# Side-chain substitutions in a minibinder against a polyhydroxyalkanoic acid system family protein

Target, from Bdellovibrionota: MATYKRSIPIPGKTSAEIYDRISKAISKFQENDSGKFGKFDITTDAASKSVKLESSHVTADLQCMDGEVQLAGKLSFLASAFKSKIDSGINDWVAKAFQS

Starting design, 82 residues: DEEELEELIEALIEALALAAILAPFYQALMTLIAERYFDRRGGGDEEVRREKRRFLENLERRQREFLEEILREIERLRRRLA

Here is the predicted structure of the unmutated complex.
């Protein structure tokens, strides 16, 4: 089992504001796209401001905090071979969004 | 060994699916960052508001392109299982 961790700073926003935006994104994703990518169990907890995603080979937790989001993921050994591709793709997408 | 290959393919599909599921979360977070950035530059200035709209539209377009690319890869892998 391999782990994946990332912290995303969101200056000037409270954990409640961040969680609210993320929960809306979850609802929209569940309405529009969730079946296309297979079955993931998505559990939200408004009290702790967290989201958990679970499947057979992958889990991920998002924890909303004042001014940041912490993402922690666990990948099965087979899935971990693609950890760098996942991380690189997300980093590239984030970087390109701020260049324009 | 076909059973090991099939488990590998299923694990790859789930890893790609995670990347796709995380994209709307990252878009929501990038939107929050952009709101603060553009508001600090002058949220009442019409040119700044136009820049904000263009940025958010570009971010949404890139997310759709990323999701479509991931879906194509997942479908390619699913055909290996069928």
């Amino acid at each position: 089992m391999a782990t994946y961790k990332r912290s995303i700073p969101i200056p000037g926003k409270t954990s409640a504001e961040i969680y609210d935006r993320i929960s809306k994104a979850i609802s929209k994703f569940q309405e529009n796209d969730s079946g296309k990518f297979g079955k993931f169990d998505i559990t939200t907890d408004a009290a702790s401001k967290s989201v958990k995603l679970e499947s057979s080979h992958v889990t991920a937790d998002l924890q909303c905090m004042d001014g940041e989001v912490q993402l922690a993921g666990k990948l099965s050994f087979l899935a971990s071979a693609f950890k760098s591709k996942i991380d690189s793709g997300i980093n590239d997408w984030v970087a390109k969004a701020f260049q324009s | 060994d076909e059973e090991e290959l099939e488990e590998l393919i299923e694990a790859l599909i789930e890893a790609l699916a995670l990347a796709a599921i995380l994209a709307p979360f990252y878009q929501a977070l990038m939107t929050l960052i952009a709101e603060r950035y553009f508001d600090r530059r002058g949220g009442g200035d019409e040119e700044v508001r136009r820049e904000k709209r263009r940025f958010l539209e570009n971010l949404e377009r890139r997310q759709r392109e990323f999701l479509e690319e991931i879906l194509r890869e997942i479908e390619r892998l699913r055909r290996r299982l069928a």

In the starting design, the binder's first helix ran along a largely hydrophobic target surface, from Leu78 and Phe82 past Phe40 and Leu53 to Ile10 and Arg21. Its second helix covered the target's Phe37 and Trp93. All structures and binding outcomes here were predicted, with no affinity measurements behind them.

Each mutant was made from the working design, the best so far, and compared with it. Three-letter names denote target residues unless assigned to the binder.

## Along the first helix

The first mutant changed threonine 31 to serine and glutamate 69 to arginine. The threonine had grazed Arg21, while the glutamate had no lasting target contact. The pair was predicted to be tolerated, with no clear gain, and was not kept. Both positions remained peripheral, which probably explained the indifference.

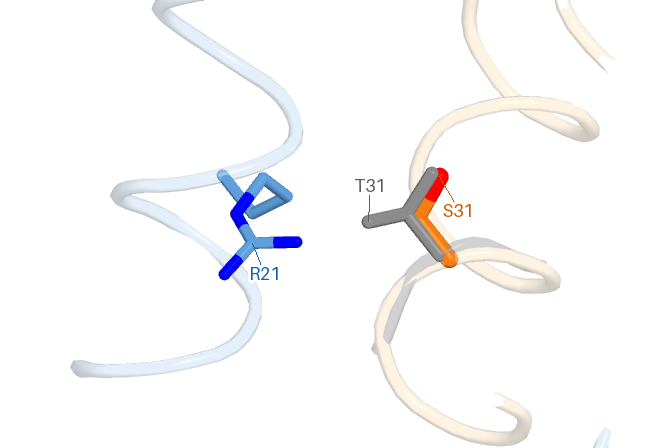
Threonine 31 to serine beside Arg21, with the old side chain gray, the new one orange and target residues blue. Dashes in these pictures mark polar contacts in a single prediction; the description keeps to bonds found in a majority of the models.

Glutamate 14 to proline was combined with leucine 18 to isoleucine and leucine 22 to isoleucine. The glutamate had hydrogen-bonded to Ser55, Ser56 and His57, and the leucines had met Val58 and Leu71, respectively. Binding was predicted to weaken greatly, and the mutant was discarded. No reliable bound arrangement emerged. Proline can disrupt a helix and cannot make those side-chain bonds, although the isoleucines may also have contributed.

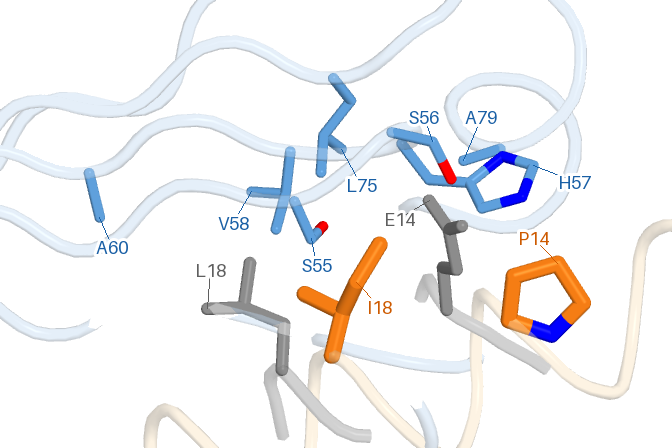
Glutamate 14 to proline and leucine 18 to isoleucine near Ser55, Ser56, His57 and Val58.

The next mutant changed alanine 19, tyrosine 26 and methionine 30 to isoleucine, and arginine 62 to asparagine. The alanine had touched Ile86; the tyrosine Ile8, Ile90, Trp93 and Val94; the methionine Phe98; and the arginine Lys96. This set was predicted to be highly advantageous and became the working design. Isoleucine 19 additionally reached Gly89, isoleucine 26 retained only Trp93, and isoleucine 30 kept Phe98. Asparagine 62 hydrogen-bonded to the backbone of Lys96 and Gln99. Relief of charge repulsion and a better hydrophobic fit were plausible causes, but could not be separated.

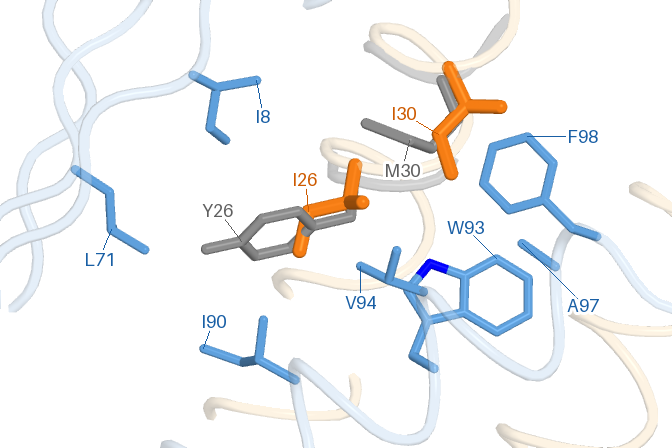
Tyrosine 26 and methionine 30 to isoleucine near Ile90, Trp93, Val94 and Phe98.

Leucine 12 to glutamate and proline 24 to valine replaced residues that lay against Phe82 and Lys85, and against Phe29, respectively. Together they were predicted to strengthen binding and were carried forward. Glutamate 12 kept Phe82 and formed a salt bridge with Lys85, while valine 24 added Ala25. The charge pairing and a more regular helix may have outweighed the loss of salt bridges to Lys28 and Lys96.

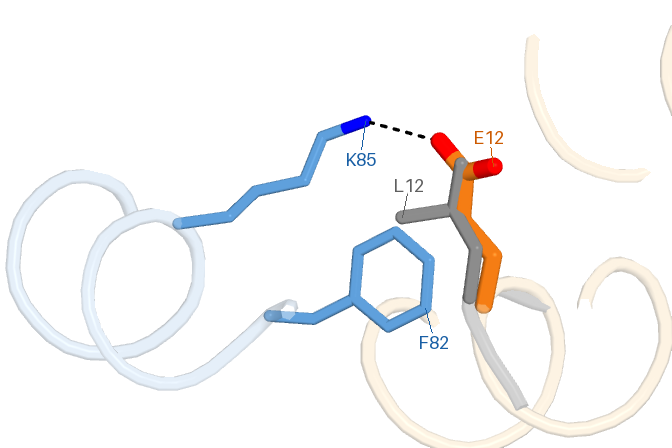
Leucine 12 to glutamate beside Phe82 and Lys85.

## Hydrophobic patches and their borders

One mutant combined leucine 8 to methionine, leucine 29 to phenylalanine, phenylalanine 66 to methionine and isoleucine 74 to threonine. Leucine 8 had contacted Leu78 and Phe82, and leucine 29 Ile8, Ile10, Ile22 and Val69. Positions 66 and 74 had covered Trp93 and Phe37, respectively. The set was predicted to be damaging and was dropped. Methionine 8 lost Phe82 and threonine 74 only brushed Phe37, suggesting poorer coverage of these rings. Phenylalanine 29 found no new partners.

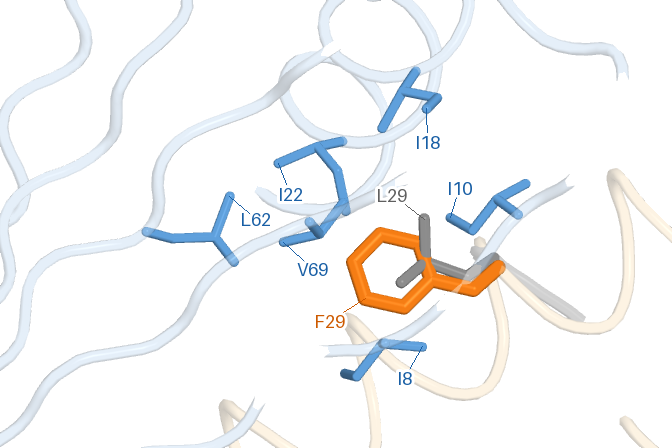
Leucine 29 to phenylalanine among Ile8, Ile10, Ile22 and Val69.

Alanine 17 to threonine was paired with leucine 18 to phenylalanine. The alanine had faced Phe37 and Phe40, and the leucine Val58 and Ile86. Predicted binding strengthened, making this the working design. Threonine 17 added a hydrogen bond to the Gly38 backbone, and phenylalanine 18 extended to Phe40, Leu53 and Ala60. The ring apparently filled spare hydrophobic space, though either substitution could have helped.

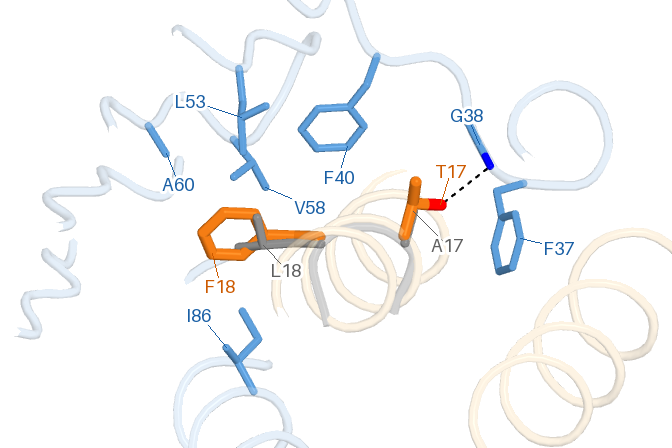
Alanine 17 to threonine and leucine 18 to phenylalanine near Phe37, Gly38, Phe40, Leu53 and Val58.

Alanine 11 to phenylalanine and leucine 16 to asparagine came next. The alanine had sat against His57, Leu78 and Ala79, and the leucine against Lys85. The substitutions were predicted to weaken binding and were not retained. The ring reached Phe82, but the binder's Glu7 lost His57 and Leu78, perhaps through crowding. Asparagine 16, a poorer helix former, scarcely met Lys85.

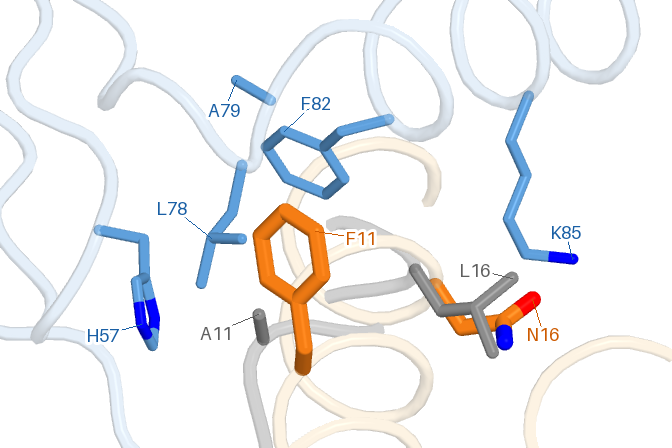
Alanine 11 to phenylalanine and leucine 16 to asparagine near His57, Leu78, Phe82 and Lys85.

Leucine 16 to isoleucine, at the Lys85 contact, accompanied leucine 29 to threonine, in the pocket of Ile8, Ile10, Ile22 and Val69. This mutant was predicted to be tolerated, leaving the working design unchanged. Isoleucine kept Lys85, whereas threonine retained only Ile8 and Ile10, so filling this pocket completely seemed unnecessary.

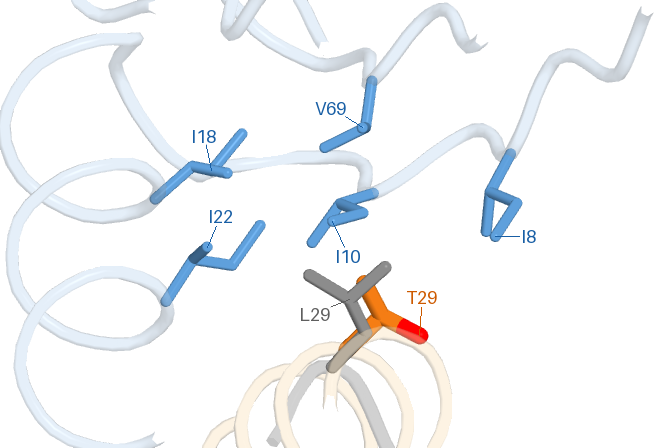
Leucine 29 to threonine near Ile8, Ile10, Ile22 and Val69.

Alanine 20 to proline and glutamate 60 to methionine altered a contact with Phe37 and a marginal one with Lys28, respectively. The prediction was for weaker binding, and neither was kept. Proline still met Phe37, while methionine had no stable partner. Proline lacks the amide hydrogen needed within a helix, so backbone strain was a possible cause.

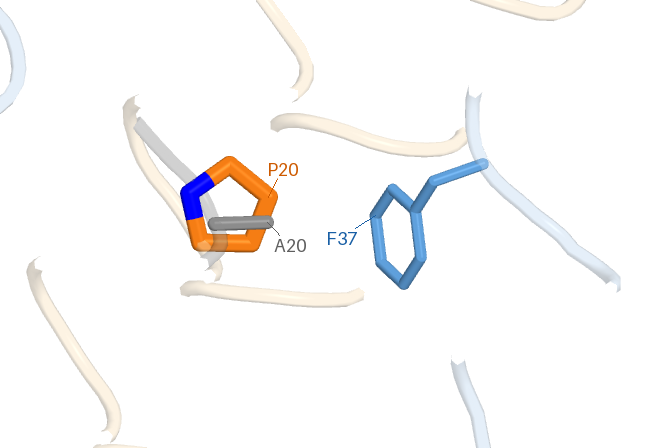
Alanine 20 to proline beside Phe37.

Leucine 32 to valine was tested with phenylalanine 66 to tyrosine. The leucine had touched Lys13, Ile18 and Arg21, and the phenylalanine Trp93. Predicted binding was essentially unchanged, and the working design stood. Valine lost Ile18, while tyrosine kept Trp93, reached Lys96 and hydrogen-bonded to the Gly89 backbone. These effects may have been small or offsetting.

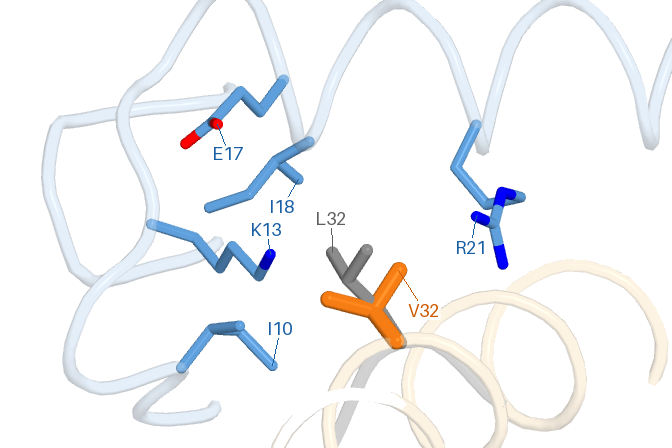
Leucine 32 to valine near Lys13, Ile18 and Arg21.

## The Phe82 and Phe37 surfaces and neighboring loops

Alanine 15 to phenylalanine, alanine 20 to asparagine and leucine 67 to glycine were introduced together. Alanine 15 had contacted Phe82 and Ile86, and the other two Phe37. The mutant was predicted to be damaging and was set aside. Phenylalanine and asparagine gained no partners, glycine nearly lost Phe37, and the binder's Ala11 lost Ala79. Crowding at position 15 or a loosened second helix could have been responsible.

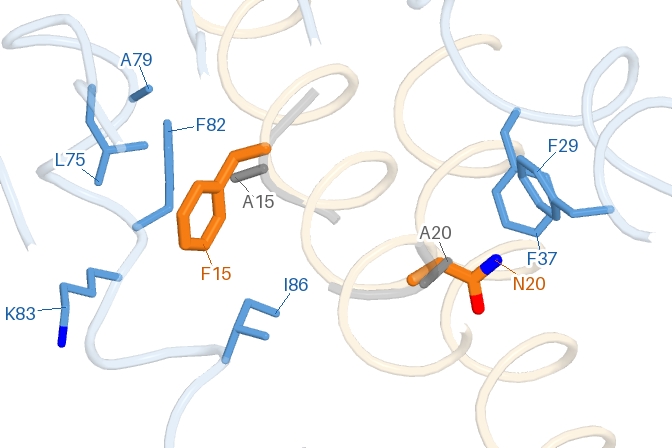
Alanine 15 to phenylalanine and alanine 20 to asparagine near Phe82, Ile86 and Phe37.

Another mutant carried glutamate 14 to aspartate, asparagine 62 to glutamate and glutamine 63 to asparagine. The original residues had engaged the Ser55–His57 loop, the Lys96 backbone and Trp93, respectively. The changes were predicted to be tolerated but were not adopted. Aspartate preserved the loop hydrogen bonds, probably because it kept the carboxylate. Position 62 traded its Lys96 bond for a backbone-mediated one with Trp93, and asparagine 63 stayed on Trp93.

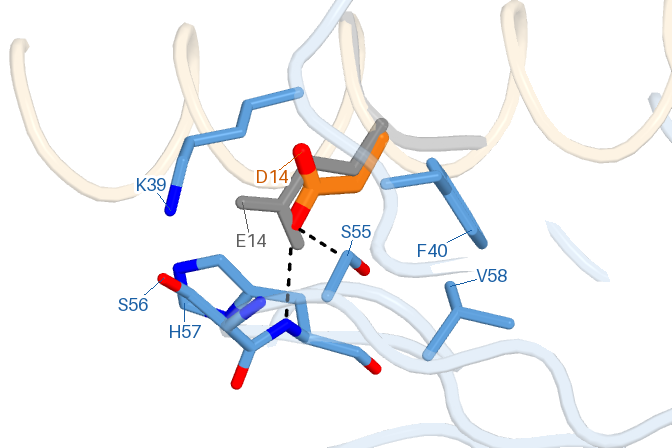
Glutamate 14 to aspartate beside Ser55, Ser56 and His57.

Alanine 15 to valine was combined with glutamine 27 to glycine and threonine 31 to serine. These positions had rested on Phe82 and Ile86, on Trp93, and lightly on Arg21, respectively. The combination was predicted to be advantageous and became the working design. Valine added Ala79, glycine largely withdrew from Trp93, and serine hydrogen-bonded to Arg21. Given the earlier phenylalanine mutant, position 15 seemed to suit modest enlargement, although valine was never tested alone.

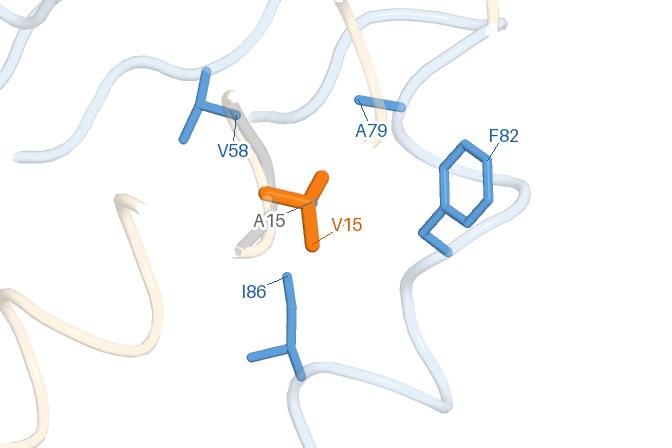
Alanine 15 to valine among Ala79, Phe82 and Ile86.

Glutamate 12 to lysine and leucine 67 to phenylalanine replaced the salt-bridge partner of Lys85 and a residue covering Phe37. They were predicted to weaken binding and were dropped. The salt bridge disappeared, while the new ring also reached Phe29 and Asp33. Placing a positive charge near Lys85 was a likely cost that the wider packing did not repay.

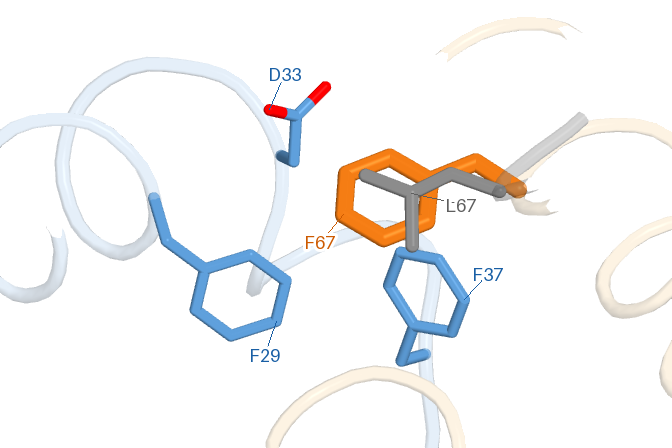
Leucine 67 to phenylalanine near Phe29, Asp33 and Phe37.

## The central pocket and the interface rim

Glutamate 7 to histidine, leucine 8 to asparagine, phenylalanine 18 to methionine and leucine 59 to isoleucine formed one mutant. Glutamate 7 had engaged His57 and Leu78, leucine 8 Phe82, phenylalanine 18 the pocket around Leu53, and leucine 59 Trp93 and Ala97. The set was predicted to be damaging and was not kept. Positions 7 and 8 almost lost contact, methionine retained only Phe40 and Val58, and isoleucine lost Trp93. Reduced packing across these sites probably contributed.

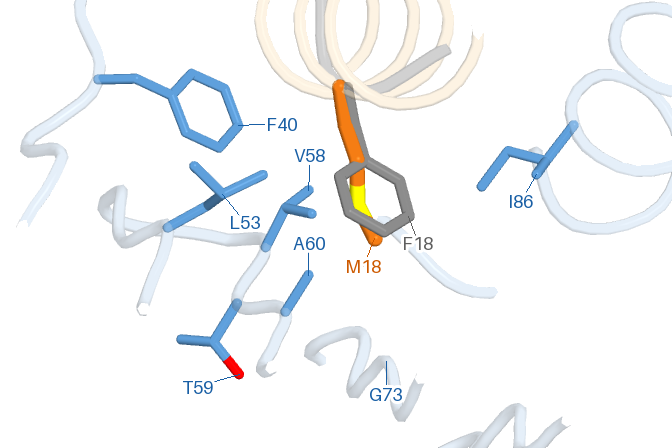
Phenylalanine 18 to methionine among Phe40, Leu53, Val58, Ala60 and Ile86.

Glutamate 12 to leucine was joined by isoleucine 21 to histidine, asparagine 62 to leucine and isoleucine 74 to valine. The glutamate had paired with Lys85, and isoleucine 21 had met Phe29, Phe40 and Leu53. The asparagine had bonded to the backbone of Lys96, Ala97 and Gln99, and isoleucine 74 had covered Phe37. Binding was predicted to weaken, so the working design stood. The leucines lost those polar interactions, histidine put a polar ring among the same hydrophobic neighbors, and valine only skimmed Phe37. Any of these could have hurt.

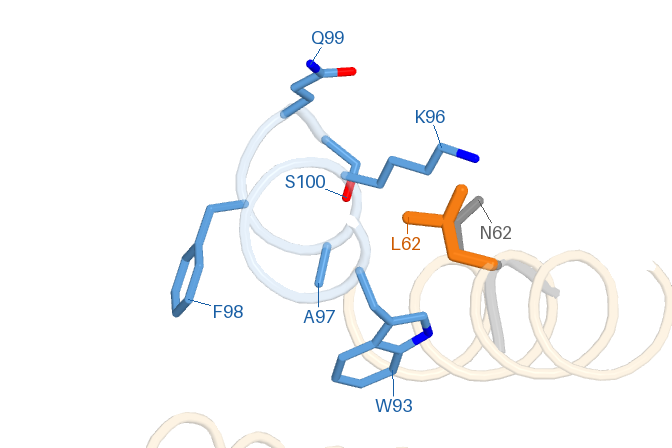
Asparagine 62 to leucine near Lys96, Ala97 and Gln99.

Phenylalanine 25 to isoleucine was paired with arginine 36 to glutamate. The ring had contacted Ile22, Ile26, Leu53 and Leu62, and the arginine Gly12 and Lys13. The pair was predicted to strengthen binding and was carried forward. Isoleucine kept all but Leu53, and glutamate formed a salt bridge with Lys13. Charge complementarity offered the simplest explanation, though the smaller side chain may also have fitted better.

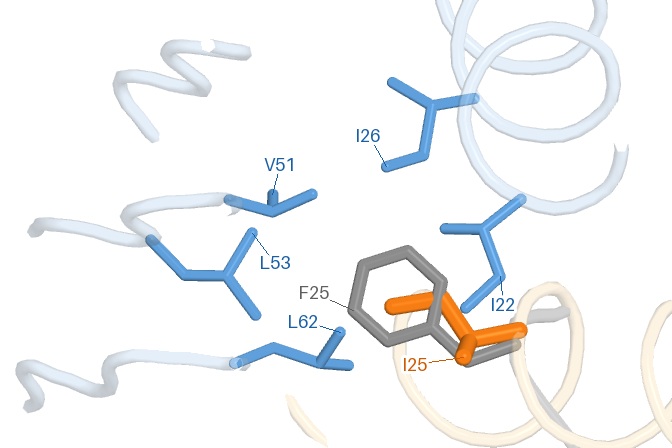
Phenylalanine 25 to isoleucine among Ile22, Ile26, Leu53 and Leu62.

Alanine 28 to glycine, glutamate 60 to asparagine, glutamate 73 to tyrosine and arginine 78 to aspartate were made together. The alanine had touched Arg21, glutamate 60 had paired with Lys28, and glutamate 73 had grazed Lys85. The arginine had bonded to the backbone of Lys36 and Phe37. This mutant was predicted to be tolerated and was not adopted. Tyrosine hydrogen-bonded to Lys85, while the other positions lost most or all contact, suggesting that those rim interactions were dispensable or compensated.

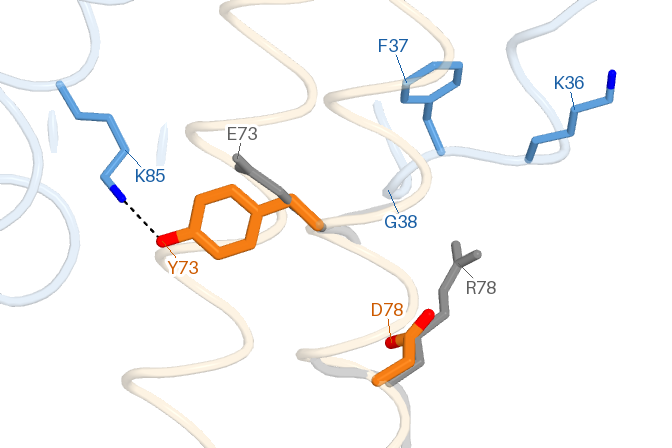
Arginine 78 to aspartate and glutamate 73 to tyrosine near Lys36, Phe37 and Lys85.

## What the target favored

The best design was the mutant that introduced isoleucine 25 and glutamate 36, and it was predicted to bind far more strongly than the starting design, with a confidently modelled interface.

Its sequence: DEEELEELIEAEIEVLTFIAILAVIIGALISLIAEEYFDRRGGGDEEVRREKRRFLENLERNQREFLEEILREIERLRRRLA

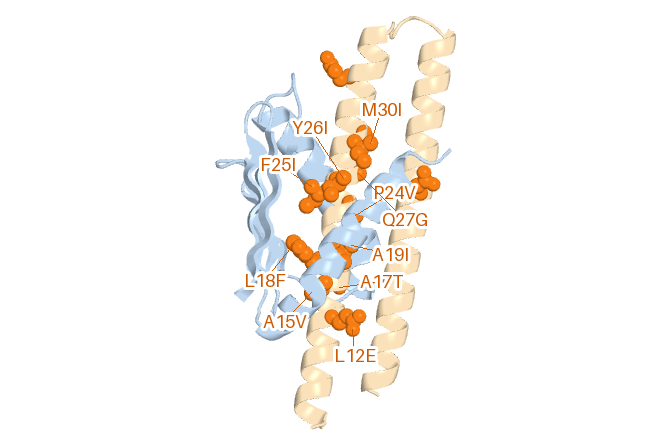
The final complex, with the target pale blue, the binder pale orange and side chains that differ from the start as orange spheres.

Because substitutions came in groups, individual preferences remained inferences. The predictions favored a hydrophobic face on the binder's first helix, with phenylalanine at 18 in the pocket around Phe40 and Leu53, small side chains at 11 and 20, and valine at 15 and 24. Isoleucine suited 19, 21, 25, 26 and 30. On the second helix, they favored leucine at 67 and isoleucine at 74 over Phe37, and an aromatic residue at 66 against Trp93.

Around this core, they favored glutamates at binder positions 12 and 36 facing Lys85 and Lys13, and a carboxylate at 14 for the Ser55–His57 loop. Threonine 17 and asparagine 62 supplied hydrogen bonds to the target backbone. Features to avoid, according to the predictions, were proline within the first helix, bulky rings at 11 and 15, reduced coverage of Phe37, and positive charges facing the target's lysines.